Interviewer: What is the target?

Designer: It is a YCII-related domain-containing protein from Actinomycetes, and the stretch used here may be only one domain of it. The binder is a nanobody, and both chains are numbered sequentially as shown.

Target sequence: MPEYVFLLLGDEAQDEALSPQEWEEAFAAHGAFSEEVARRGAEITGGQALMPTSTATTVRFEGGEAVGVTDGPFVELKEALGGFYVIRCRDLDQALELARLVPMGSGGVEVRPVMGEDHRG

Starting nanobody sequence: QVQLQESGGGLVQAGGSLRLSCAASGTGNGPNIMGWYRQAPGKEREFVATINFGGGTDYADSVKGRFTISRDNAKNTVYLQMNSLKPEDTAVYYCAVIIFDFGPNLSKYEYWGQGTQVTVSS

Structure prediction before any mutation:
């Protein structure tokens, strides 16, 4: 089965404002999502939550060489990358069905096929 | 290895104040919740206050308005400012850290300090 990356792009300020109880509820919702992925015959093969963009560092390249190091994410957006999943499932239609179930308060889930995996099917 | 070191406990008269500190190491960079729990003799350990990495807080009703939790992420340290102390606040106060792993198997890990005694005399 092919793999898809799910990039979770959300409102960092909203996430940082969560109470400890709200944070635990969000964690549990991601657990419920994981169970539902398995019930639908798919598999989470990778994933992590990320620290805020204020902890990010960017290395830039020109002509194949590293030419600079800057604090912050590669591009500053209102909706920041907060985490990701890698999901093995039947096809893009199923990937989008699963993406609708990701427990997001706002923002969105970018679904992108992983290169090379779908030739196996 | 996660390590937690509490300080700031002691004996204080009712109406007084104390400030507890807990320095943590080995917690990594993942999202975490730090907090304080307490256990009086003959009672079960009870929740006092917690604070997430971003600063959001929860308090037990019995301490709201009297206790303030805060954290210094640069020092990886959590504090509990306890004002208007009452004899019923007498307990061993434990620092705790909950670390969340959002990996495919979703796990959380709880770590506890050794505790610091707070005694409030009437």
């Amino acid at each position: 089965m092919p793999e898809y990356v799910f990039l979770l792009l959300g409102d960092e300020a909203q996430d940082e404002a969560l109470s400890p109880q709200e944070w635990e509820e969000a964690f549990a919702a991601h657990g419920a999502f994981s169970e539902e992925v398995a019930r639908r015959g798919a598999e989470i093969t990778g994933g992590q939550a990320l620290m805020p963009t204020s902890t990010a560092t960017t290395v830039r390249f020109e002509g194949g060489e590293a030419v600079g190091v800057t604090d912050g994410p590669f591009v500053e957006l209102k909706e920041a990358l907060g985490g990701f999943y890698v999901i093995r499932c039947r096809d893009l239609d199923q990937a989008l069905e699963l993406a609708r179930l990701v427990p997001m308060g706002s923002g969105g889930v970018e679904v992108r096929p992983v290169m090379g995996e779908d030739h196996r099917g | 290895q996660v390590q937690l070191q509490e300080s700031g406990g002691g004996l204080v008269q009712a109406g007084g104040s104390l400030r507890l500190s807990c320095a943590a190491s080995g917690t990594g960079n993942g999202p975490n919740i730090m907090g304080w729990y307490r256990q009086a003799p003959g009672k079960e350990r009870e929740f006092v206050a917690t604070i997430n990495f971003g600063g959001g807080t929860d308090y037990a009703d019995s301490v709201k308005g009297r206790f303030t939790i805060s954290r210094d992420n640069a020092k990886n340290t959590v504090y509990l400012q306890m004002n208007s102390l009452k004899p019923e606040d007498t307990a061993v106060y434990y620092c705790a850290v909950i670390i969340f792993d959002f990996g495919p198997n979703l796990s959380k890990y709880e770590y506890w300090g050794q505790g610091t005694q707070v005694t409030v005399s009437s």

Interviewer: Where on the target does the nanobody sit?

Designer: On a mostly greasy patch with a few charges around it. Target helices supply Pro20, Trp23, Glu24, Phe27 and His30; strands add Ile44, Gly46, Gln48 and Ala49; loops add Leu18 and Met51. The binder's CDR3 covers much of this, with Phe100 and Phe102 on Trp23 and Phe27, Asp101 hydrogen-bonding to Gln48, and Lys108 in a salt bridge with Glu24. CDR1 and CDR2 cover Pro20 and its neighbours. The structures and the effects on binding all come from a prediction model; none of this is measured.

Interviewer: Start with a CDR2 mutant. Weaker or stronger: the binder with Phe53Met/Gly55Ile?

Designer: Weaker, by prediction, so the starting design remains the current lead. Met53 still rests on the target's Met51, as Phe53 does. Ile55 reaches Ala17 and gains a backbone-to-backbone hydrogen bond with Glu16, where Gly55 makes only slight contact. Pro104 loses Ile44. On balance the contacts look no poorer, so they don't explain the drop, and the two swaps can't be separated.

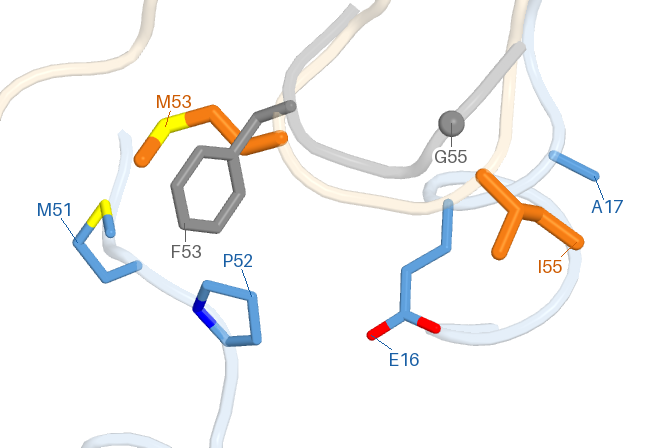
Close-up of Phe53Met/Gly55Ile, with the old side chains gray, the new ones orange and target residues Glu16, Ala17, Met51 and Pro52 blue. The close-ups each come from a single predicted structure, whose polar contacts are dashed; the text goes by what most predictions agree on, which may be fewer bonds.

Interviewer: Should Gly54Ile, also in CDR2, go into the affinity-maturation round?

Designer: No; it is predicted to undermine binding badly, and the lead is unchanged. Gly54 only grazes the target's Glu16. Ile54 presses against both Asp15 and Glu16, and elsewhere Lys108 loses its salt bridge with Glu24. A likely reason is that a greasy side chain is a poor match for two acidic residues.

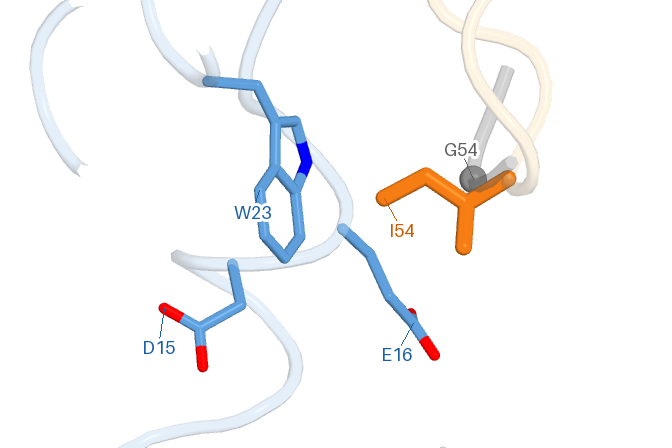
Close-up of Gly54Ile beside target residues Asp15, Glu16 and Trp23.

Interviewer: Now one swap in CDR1 and one in CDR2: does Pro31Met/Ile51Val weaken binding?

Designer: No, predicted binding looks about the same, and the lead stays put. Met31 keeps Pro31's contact with the target's Trp23, and Val51 makes the same faint contact with Pro20 as Ile51. Both swaps trade one nonpolar side chain for another, which probably explains the small effect, even though Ile33 loses Trp23 and Pro104 loses Ile44.

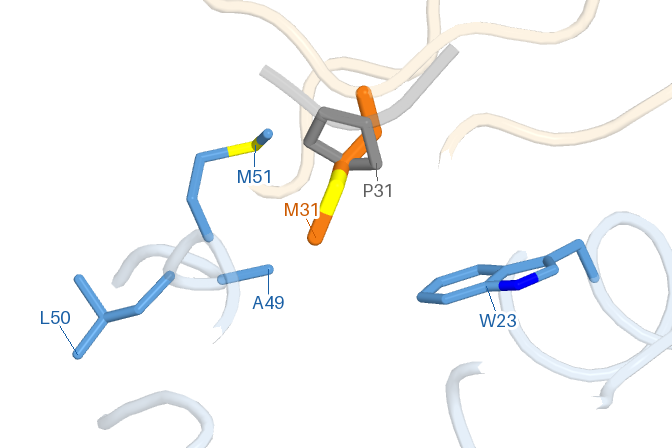
Close-up of Pro31Met, with target residues Trp23, Ala49, Leu50 and Met51.

Interviewer: Weaker or stronger: the binder with Asn52Asp/Pro104Ile, in CDR2 and CDR3?

Designer: Much weaker, the model predicts, so this mutant is dropped. In the lead, Asn52 hydrogen-bonds to the backbone of the target's Leu18 and sits against Pro20, while Pro104 covers Ile44 and Gly46. The model can't place either new side chain with confidence, so there are no new contacts to read. Asp52 does bring a negative charge close to the target's acidic Glu16, which may hurt, but Ile104 could be just as responsible.

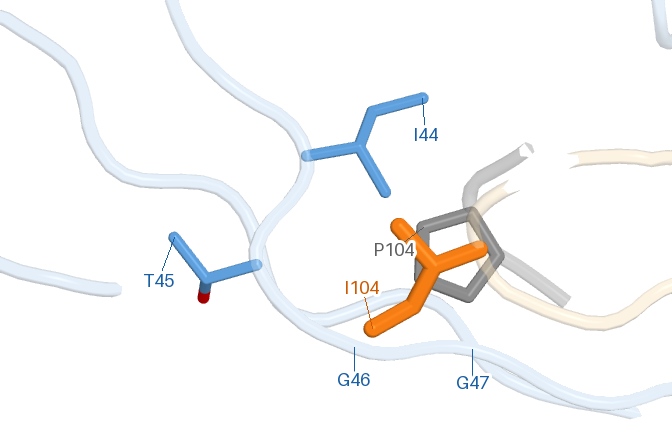
Close-up of Pro104Ile, with target residues Ile44, Thr45, Gly46 and Gly47.

Interviewer: Should Asp58Val/Lys108Ile go into the affinity-maturation round? That is CDR2 and CDR3 again.

Designer: No; the pair is expected to cost a great deal of binding, and the lead holds. Asp58 touches Pro20 and hydrogen-bonds to the backbone of Gln21; Val58 keeps only Pro20. Lys108 lies on Phe27 and pairs with Glu24; Ile108 keeps only Phe27. The simplest inference is that nonpolar side chains can't replace the lost hydrogen bond and salt bridge, though the cost can't be divided between them.

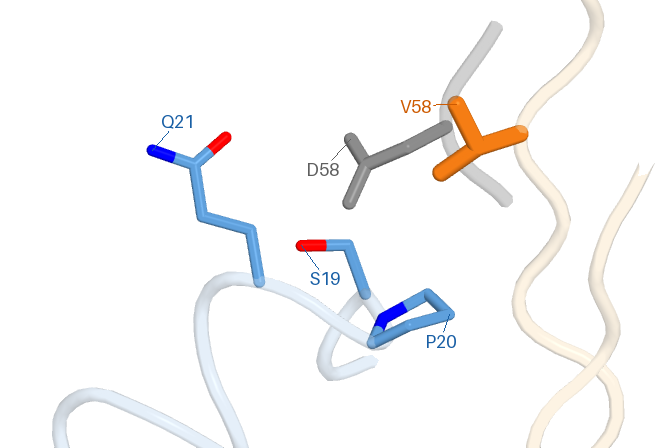
Close-up of Asp58Val, with target residues Ser19, Pro20 and Gln21.

Interviewer: Does Gly54Ser/Asp58Glu weaken binding?

Designer: Yes, it does, according to the prediction, and the current lead survives. Yet Glu58 keeps both of Asp58's contacts, with Pro20 and with the backbone of Gln21, and Ser54 even gains a hydrogen bond to the backbone of Glu16. The contacts leave this result unexplained, and either swap could be the cause.

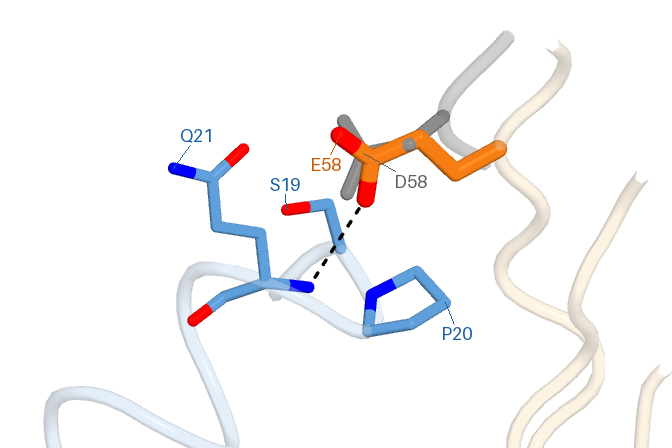
Close-up of Asp58Glu, with target residues Ser19, Pro20 and Gln21.

Interviewer: Back to position 53. Weaker or stronger: the binder with Phe53Arg/Gly56Ser?

Designer: Far weaker, by prediction, and it isn't carried forward. Phe53 covers the target's Met51, and Gly56 lies lightly along the stretch from Glu16 to Pro20. Neither replacement gets a trustworthy position in the model. Arg53 puts a positive charge where a greasy ring meets a greasy side chain, which is a plausible problem, but Ser56 changes at the same time.

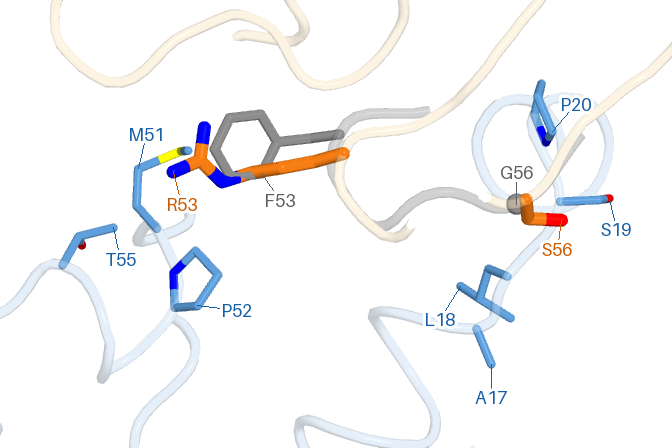
Close-up of Phe53Arg/Gly56Ser, with target residues Ala17, Leu18, Ser19, Pro20, Met51, Pro52 and Thr55.

Interviewer: Should Phe53Lys, on its own, go into the affinity-maturation round?

Designer: No; alone it is predicted to cut binding heavily, so Phe53 stays in the lead. Lys53 has no reliable placement either, so its contacts can't be described. With no second swap, though, the loss belongs to this position. It fits the idea that a charged chain is a poor substitute for an aromatic ring over Met51.

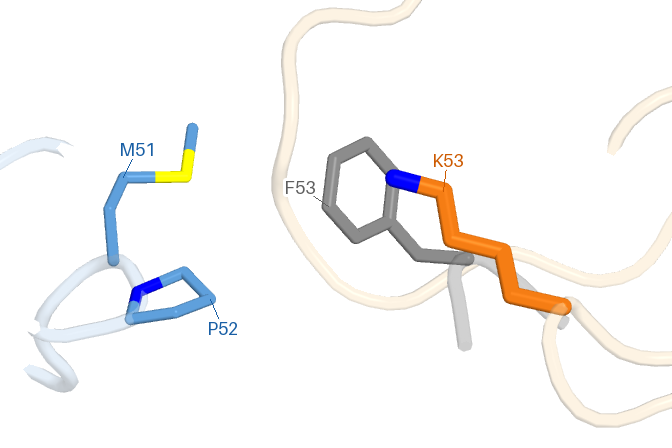
Close-up of Phe53Lys near target residues Met51 and Pro52.

Interviewer: Over to CDR3: does Lys108Arg weaken binding?

Designer: No, it is predicted to strengthen it, and this mutant becomes the current lead. Arg108 makes the same contacts as Lys108: the salt bridge with the target's Glu24 and packing against Phe27. The positive charge is kept, and Arg's larger, flatter end group may simply suit an acid beside an aromatic ring better.

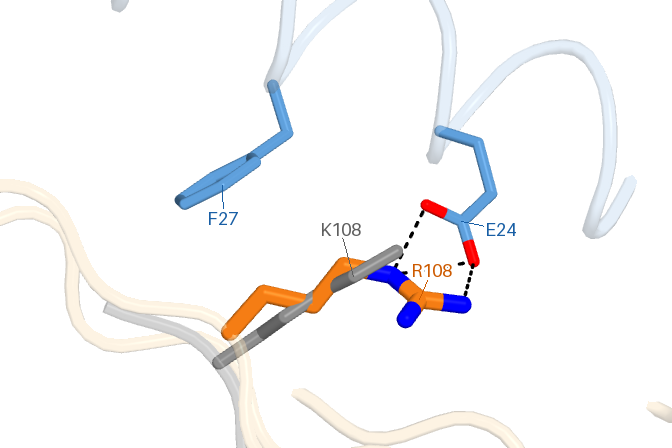
Close-up of Lys108Arg, with target residues Glu24 and Phe27.

Interviewer: Weaker or stronger: the binder with Ser107Glu, right next door?

Designer: Neither; the model expects roughly equal binding, and the lead with Arg108 stays. Ser107 only brushes the target's Phe27, and so does Glu107. A side chain that makes so little contact probably has little influence.

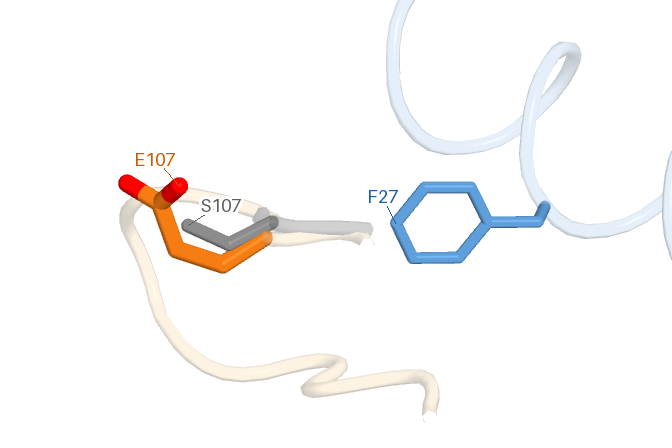
Close-up of Ser107Glu, with target residue Phe27.

Interviewer: Should Ile33Met/Gly54Arg, in CDR1 and CDR2, go into the affinity-maturation round?

Designer: No; binding is predicted to suffer, and the lead doesn't change. Ile33 touches Pro20, Trp23 and Glu24 in the lead, and Met33 gives up Trp23. Arg54 lies against Asp15, Glu16 and Pro52, where Gly54 barely meets Glu16. Meanwhile Asp58 loses its hydrogen bond to the backbone of Gln21. That lost polar contact may be part of the cost, but the pair can't be untangled.

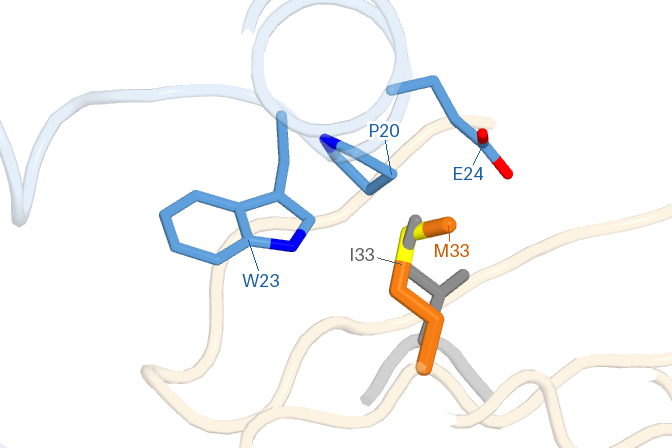
Close-up of Ile33Met, with target residues Pro20, Trp23 and Glu24.

Interviewer: Does Asn52Ala/Tyr109Ser weaken binding?

Designer: No, it strengthens it, the model predicts, and the pair joins Arg108 in the new lead. Ala52 gives up Asn52's hydrogen bond to the backbone of Leu18 but still rests on the target's Pro20. Position 109, in CDR3, has no steady target contact before or after. Gly103 gains a backbone hydrogen bond to Gln48, while Pro31 and Ile33 lose Trp23. Perhaps a small nonpolar side chain suits Pro20 well, but nothing here isolates Ala52 from Ser109.

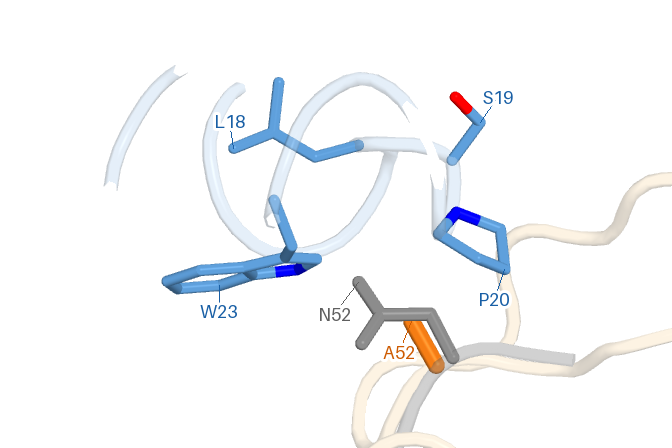
Close-up of Asn52Ala, with target residues Leu18, Ser19, Pro20 and Trp23.

Interviewer: Weaker or stronger: the binder with Asn29Val, in CDR1?

Designer: Neither, as far as the prediction can tell, so the lead is kept. Asn29 just grazes the target's Met51, whereas Val29 settles against it. One more nonpolar contact at this spot seems to add little.

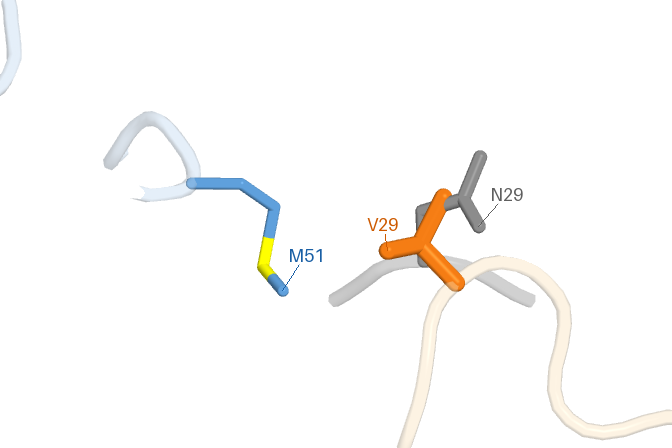
Close-up of Asn29Val, with target residue Met51.

Interviewer: Should Asn32Arg/Leu106Tyr, in CDR1 and CDR3, go into the affinity-maturation round?

Designer: Yes; it is predicted to boost binding, and both swaps enter the current lead. Asn32 has no steady target contact, while Arg32 lies against Trp23. Leu106 sits on Phe27; Tyr106 keeps that, adds Gly31 and hydrogen-bonds to the backbone of Phe27. Tyr can offer both a ring and a polar group, which plausibly helps, though Arg32 may deserve some or all of the credit.

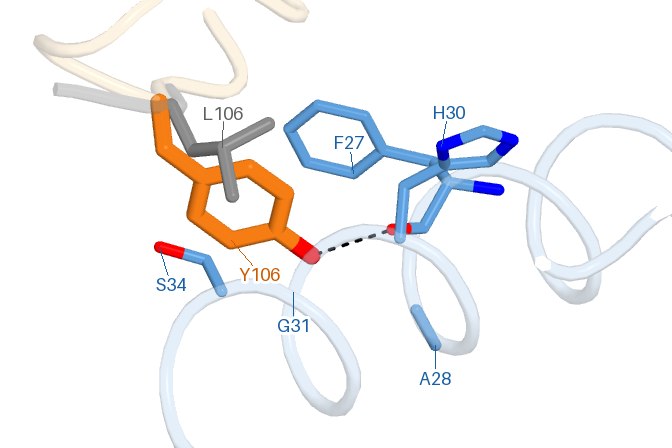
Close-up of Leu106Tyr, with target residues Phe27, Ala28, His30, Gly31 and Ser34.

Interviewer: Does Ile33Leu weaken binding?

Designer: No, predicted binding looks unaffected, and the lead keeps Ile33. Leu33 holds on to Pro20 and Glu24 and adds Trp23. The two side chains are similar in size and equally greasy, so a near tie is unsurprising.

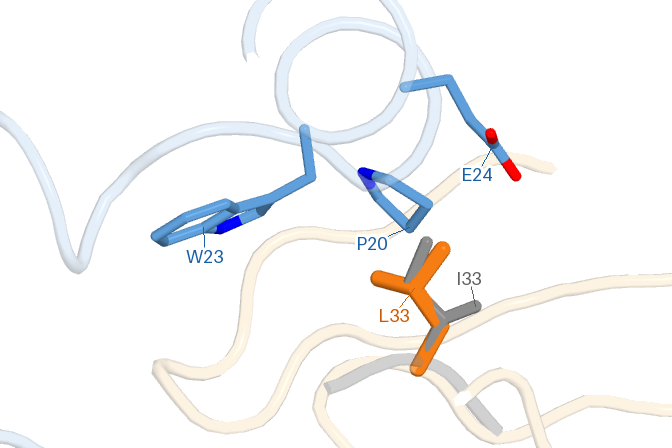
Close-up of Ile33Leu, with target residues Pro20, Trp23 and Glu24.

Interviewer: Weaker or stronger: the binder with Ile51Phe/Ala52Gln, both in CDR2?

Designer: Much weaker, by prediction, so the lead stands. Phe51 touches Pro20 as faintly as Ile51 does. Gln52 looks busy: it hydrogen-bonds to the backbone of Asp15, Glu16 and Leu18, and packs against Pro20 and Trp23, where Ala52 has only Pro20. Elsewhere, Arg32 loses Trp23 and Asp58 loses its hydrogen bond to Gln21's backbone. Perhaps the added bulk disturbs those neighbours, but the swaps come together, so neither can be blamed alone.

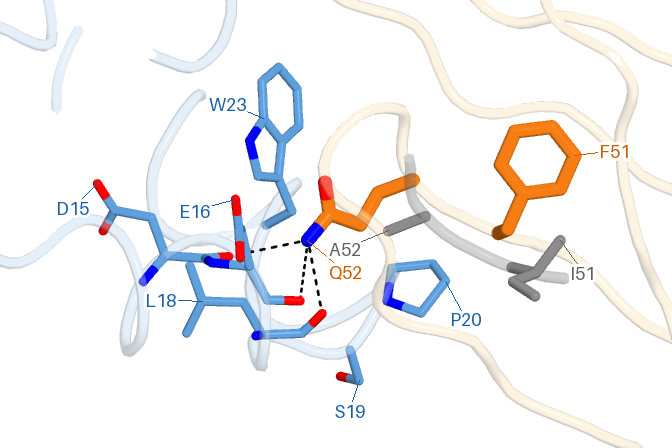
Close-up of Ile51Phe/Ala52Gln, with target residues Asp15, Glu16, Leu18, Ser19, Pro20 and Trp23.

Interviewer: So which design ends up best?

Designer: The one carrying Asn32Arg, Asn52Ala, Leu106Tyr, Lys108Arg and Tyr109Ser. It is predicted to bind far better than the start; whether it really binds is unknown.

Final nanobody sequence: QVQLQESGGGLVQAGGSLRLSCAASGTGNGPRIMGWYRQAPGKEREFVATIAFGGGTDYADSVKGRFTISRDNAKNTVYLQMNSLKPEDTAVYYCAVIIFDFGPNYSRSEYWGQGTQVTVSS

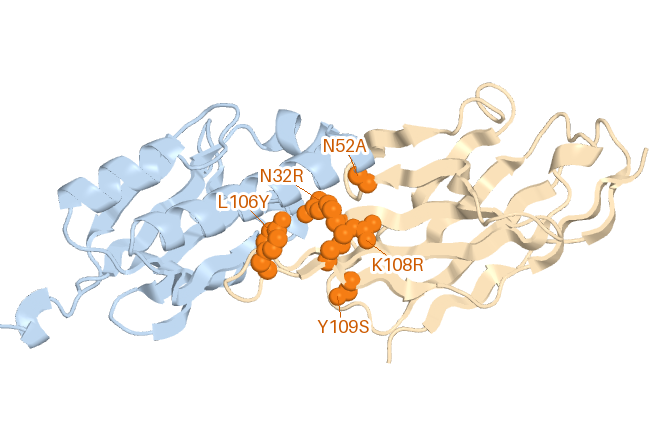
The whole final complex, target pale blue and binder pale orange, with the side chains that differ from the start shown as orange spheres.

Interviewer: What does this target want from a binder?

Designer: The predictions favor a greasy, aromatic core with a few well-placed polar contacts. At binder position 53, keep Phe over the target's Met51: Lys alone is very costly, Arg fares as badly in a pair, and even Met comes out weaker in a pair. At 108, use a positive charge for Glu24, with Arg preferred over Lys. At 58, Asp is the safest choice for Pro20 and the backbone of Gln21; Glu and Val both appear only in losing pairs.

At 52, small and nonpolar looks best against Pro20. Ala arrives in a winning pair, Asp and Gln in badly losing ones, so that lesson is tentative. The same caution covers Tyr106 on Phe27 and Arg32 on Trp23, which are tested only together. Position 33 accepts Ile or Leu. Phe100, Asp101 and Phe102 hold the middle of the interface throughout, but no swap tests them.

As for what to avoid, keep charge away from position 53, and leave Gly54 alone beside Asp15 and Glu16: Ile there is very costly by itself, and Ser and Arg do no better than losing pairs. Finally, don't just count contacts. Gln52 makes plenty, and its mutant is still predicted to be much weaker.